# Fitting a nanobody to the phospholipase A2 inhibitor CNF

The surface covered by this nanobody was a largely hydrophobic stretch of strands and neighbouring loops on CNF, a phospholipase A2 inhibitor from the rattlesnake Crotalus durissus terrificus. All structures and binding outcomes here were computed rather than measured.

Target sequence: RSCDFCHNIGKDCDGYEEECSSPEDVCGKVLLEISSASLSVRTVHKNCFSSSICKLGQFDVNIGHHSYIRGRINCCEKELCEDQPFPGLPLSKPNGYYCPGAIGLFTKDSTEYEAICKGTETKCINIVGHRYEQFPGDISYNLKGCVSSCPLLSLSNATFEQNRNYLEKVECKDAIRLASL

Starting nanobody: EVQLLESGGGLVQPGGSLRLSCAASGFLDFFFFMSWVRQAPGKGPEWVSGIIFFGDGKYYADSVKGRFTISRDNSKNTLYLQMNSLRAEDTAVYYCAKAIGFIFFESGELYRGQGTLVTVSS

A model of the two together, with the target as the first chain:
């Protein structure tokens, strides 16, 4: 199967067509967003994806500080890869729970802070991973925050993007109840 | 089109200091991740220091921690590396590198310049 390969800032990209290395892979388009109250950056990626990535569909992580990391995954035939829109950020209010928050690069563990959970976010996620680039090589990363569900748990200790990404650990547990006064 | 230009390299004696700069042009969106990477003759690239737009902020390789300081001037879209207490093993070409995304499905495209040579020798 041949799929488009490209990436860019924004909603769409142009690239080149290449054959998938695995015959079981399908074409897909992933939109990623890092957002806060005052800033958002979106990227788009077209590639070959496994069924496990396709089944993920979406993820939203509240990283604290009014900020989210969100993903929308659409696996399709090449000509049928349509955009999945990002809804606006939730207007949800604090729900009485918190999680450790963290975001870091070049470390597997960052200084934690308190991420205030909102709405239906009743779980804490802890992600440790590696992104391998020809330059500069291994980029370790970590991410902690509040989630409504644990969609990434099935990718723990898994590689994807042709071994360019390795999720060393995905852990998920119940959010912590804020103490009342 | 993104263009990165490193400057500030040169010849310095051990114990000396240099300040590297990386000017960016042709790109109006902020990079989420910016870093310095060095490559000594005959060796592979080595990550030196990095800065994230928000979150924990600044990071250093153990080999430079306490001696190097990364900083950013957002008004000039410029990344800096202050290098103090330089040693012979710090001799390398230093590259500025920037990435658009941070996590899953980030492009394999890491923007970098042509580098600036730092030589630490008596």
């Amino acid at each position: 199967r041949s799929c488009d390969f490209c990436h860019n800032i924004g909603k769409d990209c142009d690239g080149y067509e290449e054959e998938c290395s695995s015959p079981e892979d399908v074409c897909g388009k992933v939109l990623l967003e890092i957002s806060s109250a005052s800033l958002s950056v979106r990227t788009v990626h077209k590639n070959c994806f496994s069924s496990s990535i396709c089944k993920l569909g979406q993820f939203d992580v509240n990283i604290g500080h009014h900020s989210y990391i969100r993903g929308r995954i659409n696996c399709c035939e090449k000509e049928l890869c349509e955009d999945q829109p990002f809804p606006g950020l939730p207007l949800s209010k604090p729900n009485g729970y918190y999680c450790p928050g963290a975001i870091g690069l070049f470390t597997k563990d960052s200084t934690e802070y308190e991420a205030i959970c909102k709405g239906t976010e009743t779980k804490c996620i802890n992600i440790v991973g590696h992104r391998y680039e020809q330059f500069p090589g291994d980029i370790s990363y970590n991410l902690k925050g509040c989630v409504s569900s644990c969609p990434l748990l099935s990718l723990s200790n898994a590689t994807f993007e042709q071994n360019r990404n390795y999720l060393e650990k995905v852990e998920c547990k119940d959010a912590i109840r804020l103490a009342s006064l | 089109e993104v263009q990165l230009l490193e400057s500030g390299g040169g010849l310095v004696q051990p114990g000396g200091s240099l300040r590297l700069s990386c000017a960016a042009s042709g790109f109006l969106d902020f990079f989420f991740f910016m870093s310095w990477v060095r490559q000594a003759p005959g060796k592979g690239p080595e990550w030196v220091s990095g800065i994230i737009f928000f979150g924990d902020g600044k990071y250093y390789a153990d080999s430079v921690k306490g001696r190097f300081t990364i900083s950013r001037d957002n008004s000039k879209n410029t990344l800096y590396l202050q290098m103090n207490s330089l040693r012979a093993e710090d001799t390398a070409v230093y590259y500025c590198a920037k990435a658009i995304g941070f996590i899953f499905f980030e492009s394999g495209e890491l923007y970098r310049g042509q580098g600036t040579l730092v030589t630490v020798s008596s």

Residues are numbered sequentially along each chain, not by an antibody scheme. At the start, the binder's CDR3 loop laid Phe102, Phe104 and Phe105 against nonpolar target side chains. CDR1 and CDR2 added further packing, and the framework met the target loop carrying Phe135 and Pro136.

## CDR3 and CDR1

In trial 1, E106Y in CDR3 left the predicted interaction essentially undisturbed. Tyrosine kept glutamate's backbone hydrogen bond to target Arg131 and added packing against target Leu32 and His45. Binder Phe102 and Phe104 lost contacts, however, which may have offset the gain. The starting design remained the running best.

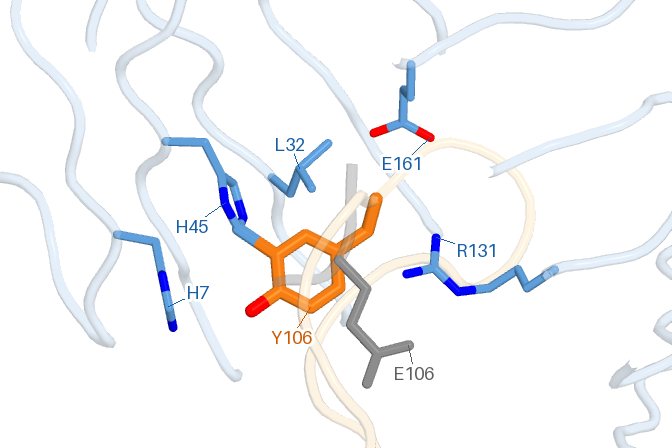
E106Y is shown near target His7, Leu32, His45 and Arg131, with the old side chain gray, the new one orange and target residues blue. Throughout, dashed lines are the polar contacts of just the one model drawn; the description keeps to bonds found in a majority of the models.

After D29I in CDR1, in trial 2, the binder was predicted to hold the target more loosely than the running best did. Neither side chain made steady contact, so the added hydrophobic surface found no partner. The pose shifted, moving binder Phe32 from target Ile34 to Ile9, and the edit was dropped.

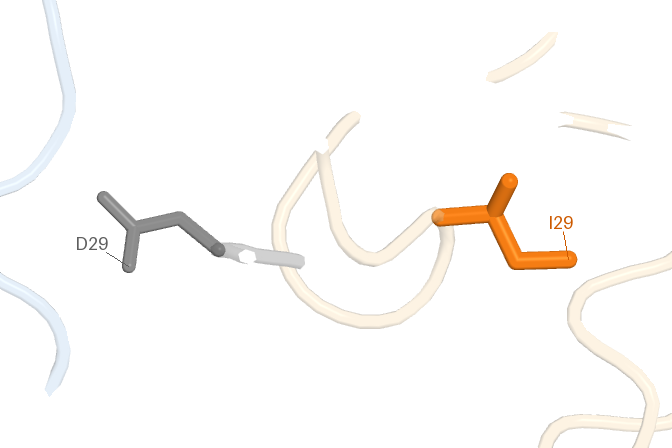
D29I is shown with the old binder laid onto the new pose and no target residue close enough to draw.

Trial 3 modified CDR3 through L110A, and predicted affinity held steady. Leucine had rested on target Pro136, whereas the shorter alanine only grazed that loop. The pose shifted and binder Phe31 reached target Leu39 and Val41, perhaps compensating. The edit was not kept.

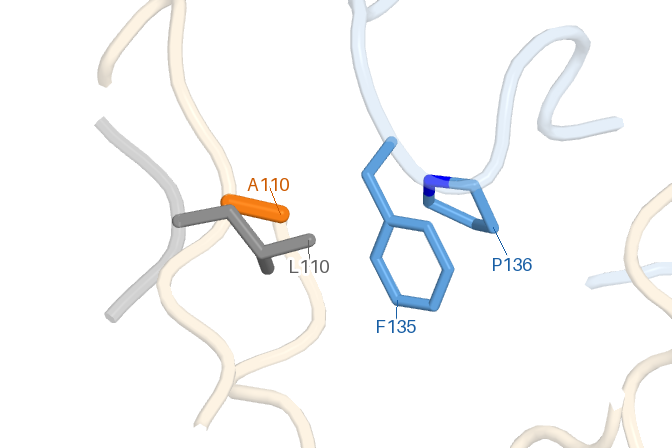
L110A is shown beside target Phe135 and Pro136.

Trial 4 paired F27M in CDR1 with I103E in CDR3, which greatly worsened predicted binding. Binder Phe27 had touched target Ile9, and binder Ile103 had touched target Tyr141. The variant could not be placed reliably, so its contacts were unknown. Burying a charge among nonpolar residues may have been costly, but neither edit was tested alone. Both were discarded.

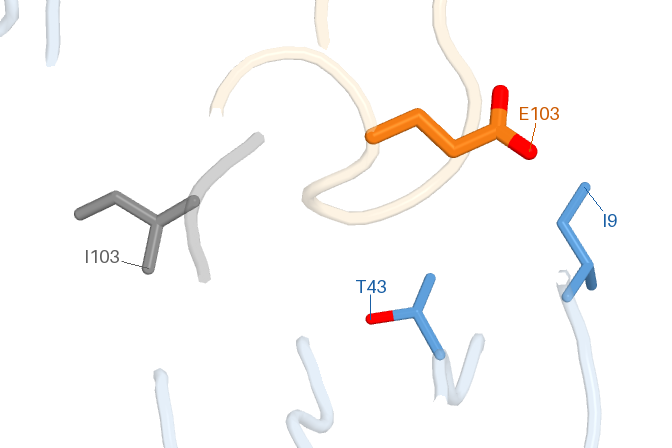
I103E is shown with target Ile9 and Thr43, the old binder laid onto the new pose.

## CDR2 and its neighbours on the target strands

In trial 5, the variant carrying G57F and E106F gained predicted affinity and became the running best. In CDR2, Gly57 had lacked a steady partner, while Phe57 reached target Ile103 and Tyr113. In CDR3, Phe106 lost the backbone hydrogen bond to target Arg131 but lay against target Leu32 and His45. Both rings plausibly buried more nonpolar surface. Similar packing by tyrosine had brought no gain in trial 1, but neither phenylalanine was tested separately, so the credit belonged to the pair.

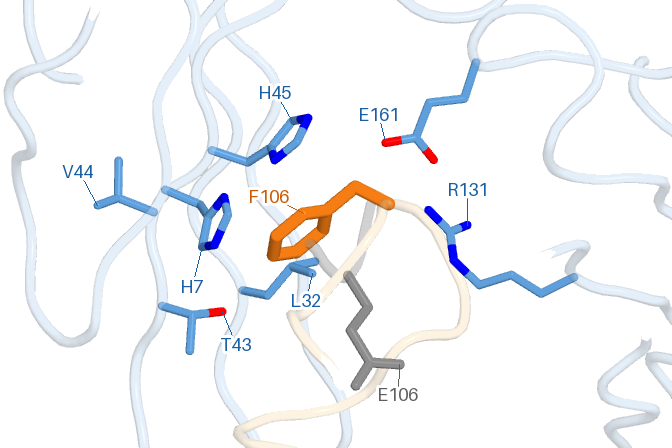
E106F is shown among target His7, Leu32, His45, Arg131 and Glu161.

Relative to this new running best, F54M in trial 6 was expected to bind about equally well. This CDR2 ring had contacted target Ile34, Ile63 and Ser67, whereas the flexible methionine met target Leu39. As the pose shifted, binder Phe53 took up target Ile34, possibly covering for its neighbour. Phe54 was retained.

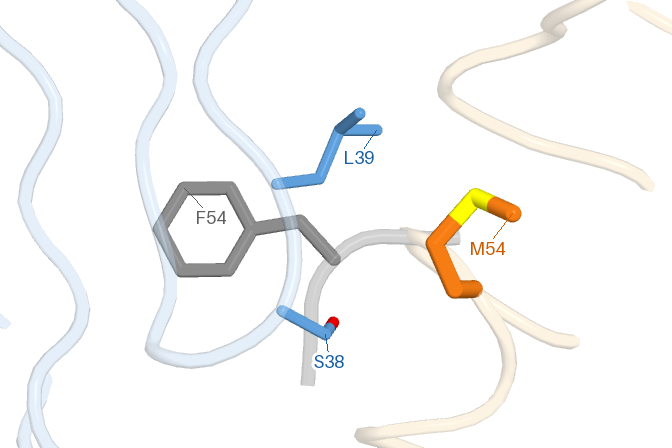
F54M is shown near target Ser38 and Leu39, with the old binder laid onto the new pose.

With F102I in CDR3, in trial 7, the modelled interaction was about as strong as before. Isoleucine preserved the contacts with target Ile34 and Ile69 and added Leu32 and Glu33, suggesting that a branched hydrophobic side chain could stand in for the ring. The edit was not carried forward.

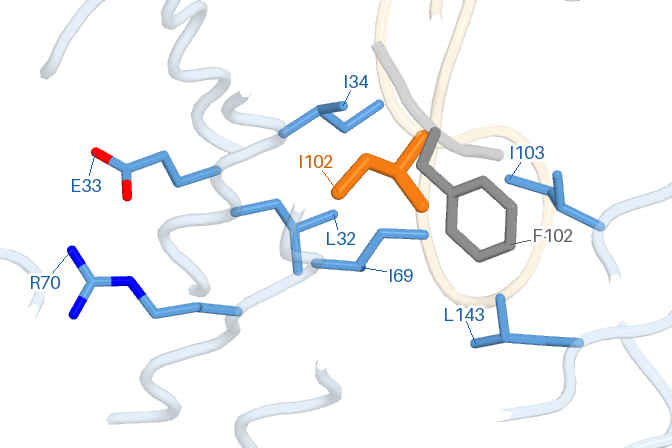
F102I is shown among target Leu32, Glu33, Ile34 and Ile69.

After F33M and F54Y in trial 8, the binder was predicted to grip about as tightly as the running best. In CDR1, methionine kept the packing against target Leu105 and Phe106. In CDR2, tyrosine left target Ile34, Ile63 and Ser67 for Ser38 and Leu39 in a shifted pose. The pair seemed to trade contacts without net benefit, and neither edit was kept.

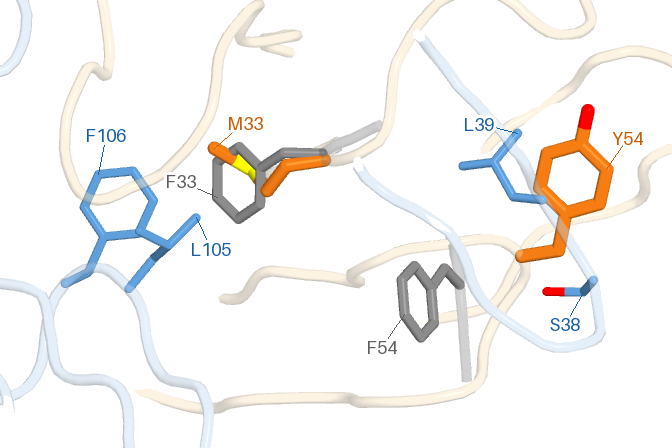
F54Y and F33M are shown with target Ser38, Leu39, Leu105 and Phe106, the old binder laid onto the new pose.

## The patches around target Arg131 and Ile34

Trial 9 altered CDR3 through S107W, and predicted affinity rose. Serine had hydrogen-bonded to target Arg131 and Arg164. Tryptophan instead packed against target Leu105, Arg131 and Ile139. An indole can cover both aliphatic side chains and the flat end of an arginine, which may have outweighed the lost bonds. Binder Phe53 also settled onto target Ile34, Ile63 and Ser67. This variant became the running best.

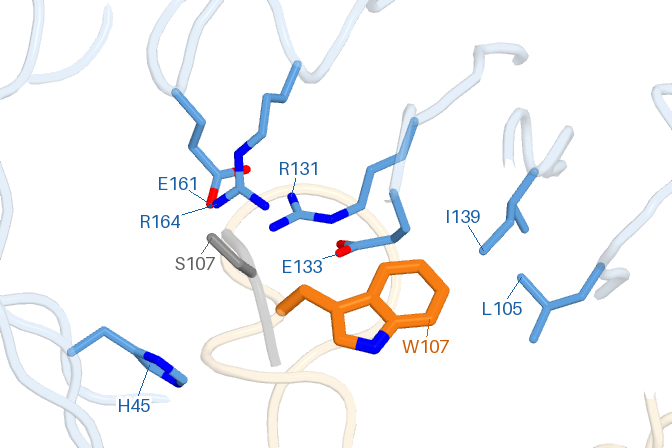
S107W is shown among target Leu105, Arg131, Ile139 and Arg164.

Consider trial 10's F53H in CDR2, which worsened predicted binding. Phenylalanine had nestled among target Ile34, Ser36, Ile63, Ser67 and Ile69. Histidine merely brushed target Leu39, and the pose moved. The smaller, more polar ring probably suited this isoleucine-rich patch poorly, and Phe53 stayed.

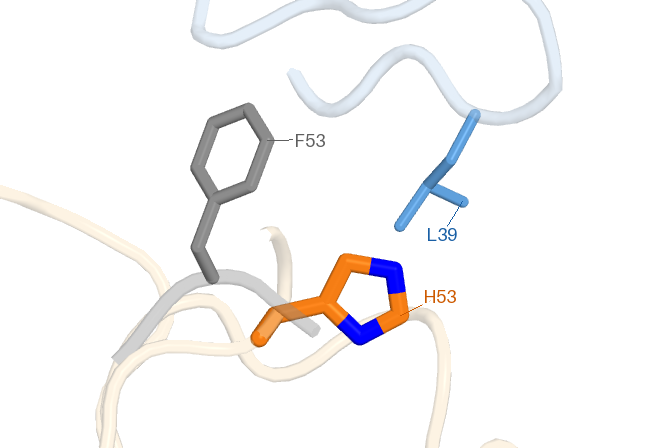
F53H is shown near target Leu39, with the old binder laid onto the new pose.

The L110N variant of trial 11 lost predicted affinity and was set aside. This CDR3 leucine had by then been leaning on target Glu133, while asparagine hydrogen-bonded to the backbone of target Phe135. Since alanine had been tolerated in the starting design, lost bulk seemed an incomplete explanation. The new bond may not have repaid the cost of stripping water from the amide.

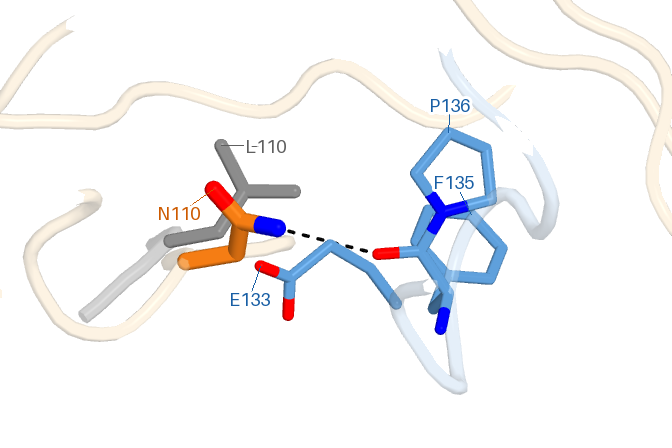
L110N is shown beside target Glu133, Phe135 and Pro136.

## The surface around target Leu105 and Tyr141

Relative to the running best, F33Y in trial 12 was predicted to bind better, and it was carried forward. The CDR1 ring stayed on target Leu105 but no longer touched target Phe106. Elsewhere, binder Leu28, Tyr59 and Asn74 picked up target Asn8, Leu105 and Leu39, respectively. No hydrogen bond to the target appeared for the new hydroxyl, so the local contacts did not explain the gain.

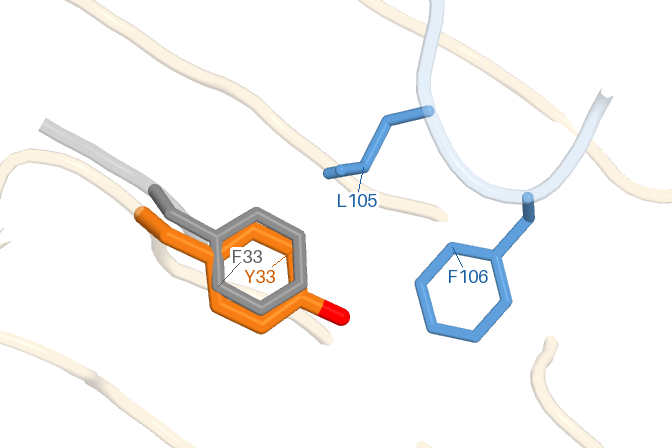
F33Y is shown beside target Leu105 and Phe106.

Due to F104P in trial 13, the computed interaction was slightly undermined. This CDR3 phenylalanine had contacted target Phe59, Ile127, Tyr141, Leu143 and Leu167. Proline packed against only Ile127 and Leu143, but kept a backbone hydrogen bond to target Asn165 and added one to Tyr141. That may have softened the loss of the ring. The edit was dropped.

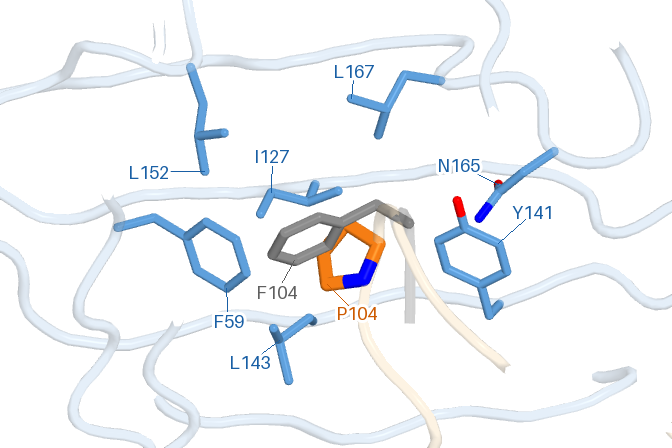
F104P is shown among target Phe59, Ile127, Tyr141, Leu143, Asn165 and Leu167.

After I103F in CDR3, in trial 14, the binder was expected to hold on about as tightly as the running best. Isoleucine had met target Ile69 and Leu143, while phenylalanine met target Ile103, Leu105 and Tyr141. Binder Phe102 meanwhile gave up target Leu105 and Tyr141 and gained Ile69, among others. The neighbours seemed largely to have swapped partners, and the edit was not kept.

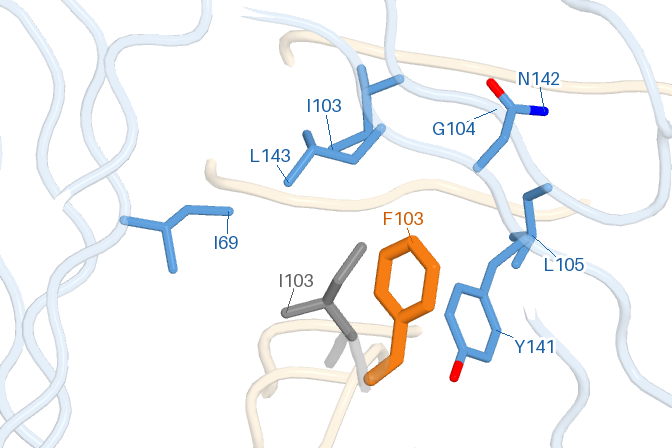
I103F is shown among target Ile69, Ile103, Leu105, Tyr141 and Leu143.

## The whole interface

The best design overall came from trial 12 and carried F33Y, G57F, E106F and S107W. It was predicted to bind far better than the starting nanobody, although its interface was modelled with only moderate confidence.

Final nanobody: EVQLLESGGGLVQPGGSLRLSCAASGFLDFFFYMSWVRQAPGKGPEWVSGIIFFGDFKYYADSVKGRFTISRDNSKNTLYLQMNSLRAEDTAVYYCAKAIGFIFFFWGELYRGQGTLVTVSS

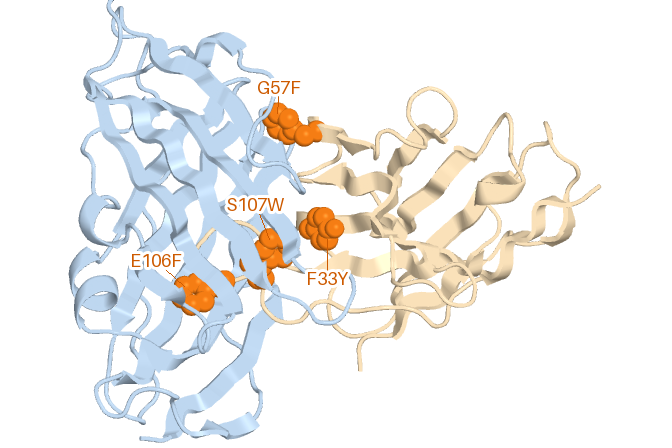
The final complex is shown with the target pale blue, the binder pale orange and the side chains that differ from the start as orange spheres.

The predictions favored large aromatic side chains spread across this target's nonpolar strands. In the binder's CDR2, that meant Phe53 on the patch of target Ile34, Ile63 and Ile69, and Phe57 near target Tyr113, a gain seen only together with binder Phe106 near target His45. In CDR3, they favored Trp107 against target Arg131 and Ile139, and slightly preferred phenylalanine to proline at 104. Binder Phe105 and the framework beside target Phe135 also carried much of the packing, but were never edited. In CDR1, tyrosine was preferred at 33, beside target Leu105.

Binder positions 54, 102 and 103 accepted other hydrophobic side chains without predicted benefit. The predictions argued against the polar replacements histidine at 53 and asparagine at 110, against isoleucine at the noncontacting position 29, and most strongly against methionine at 27 combined with glutamate at 103.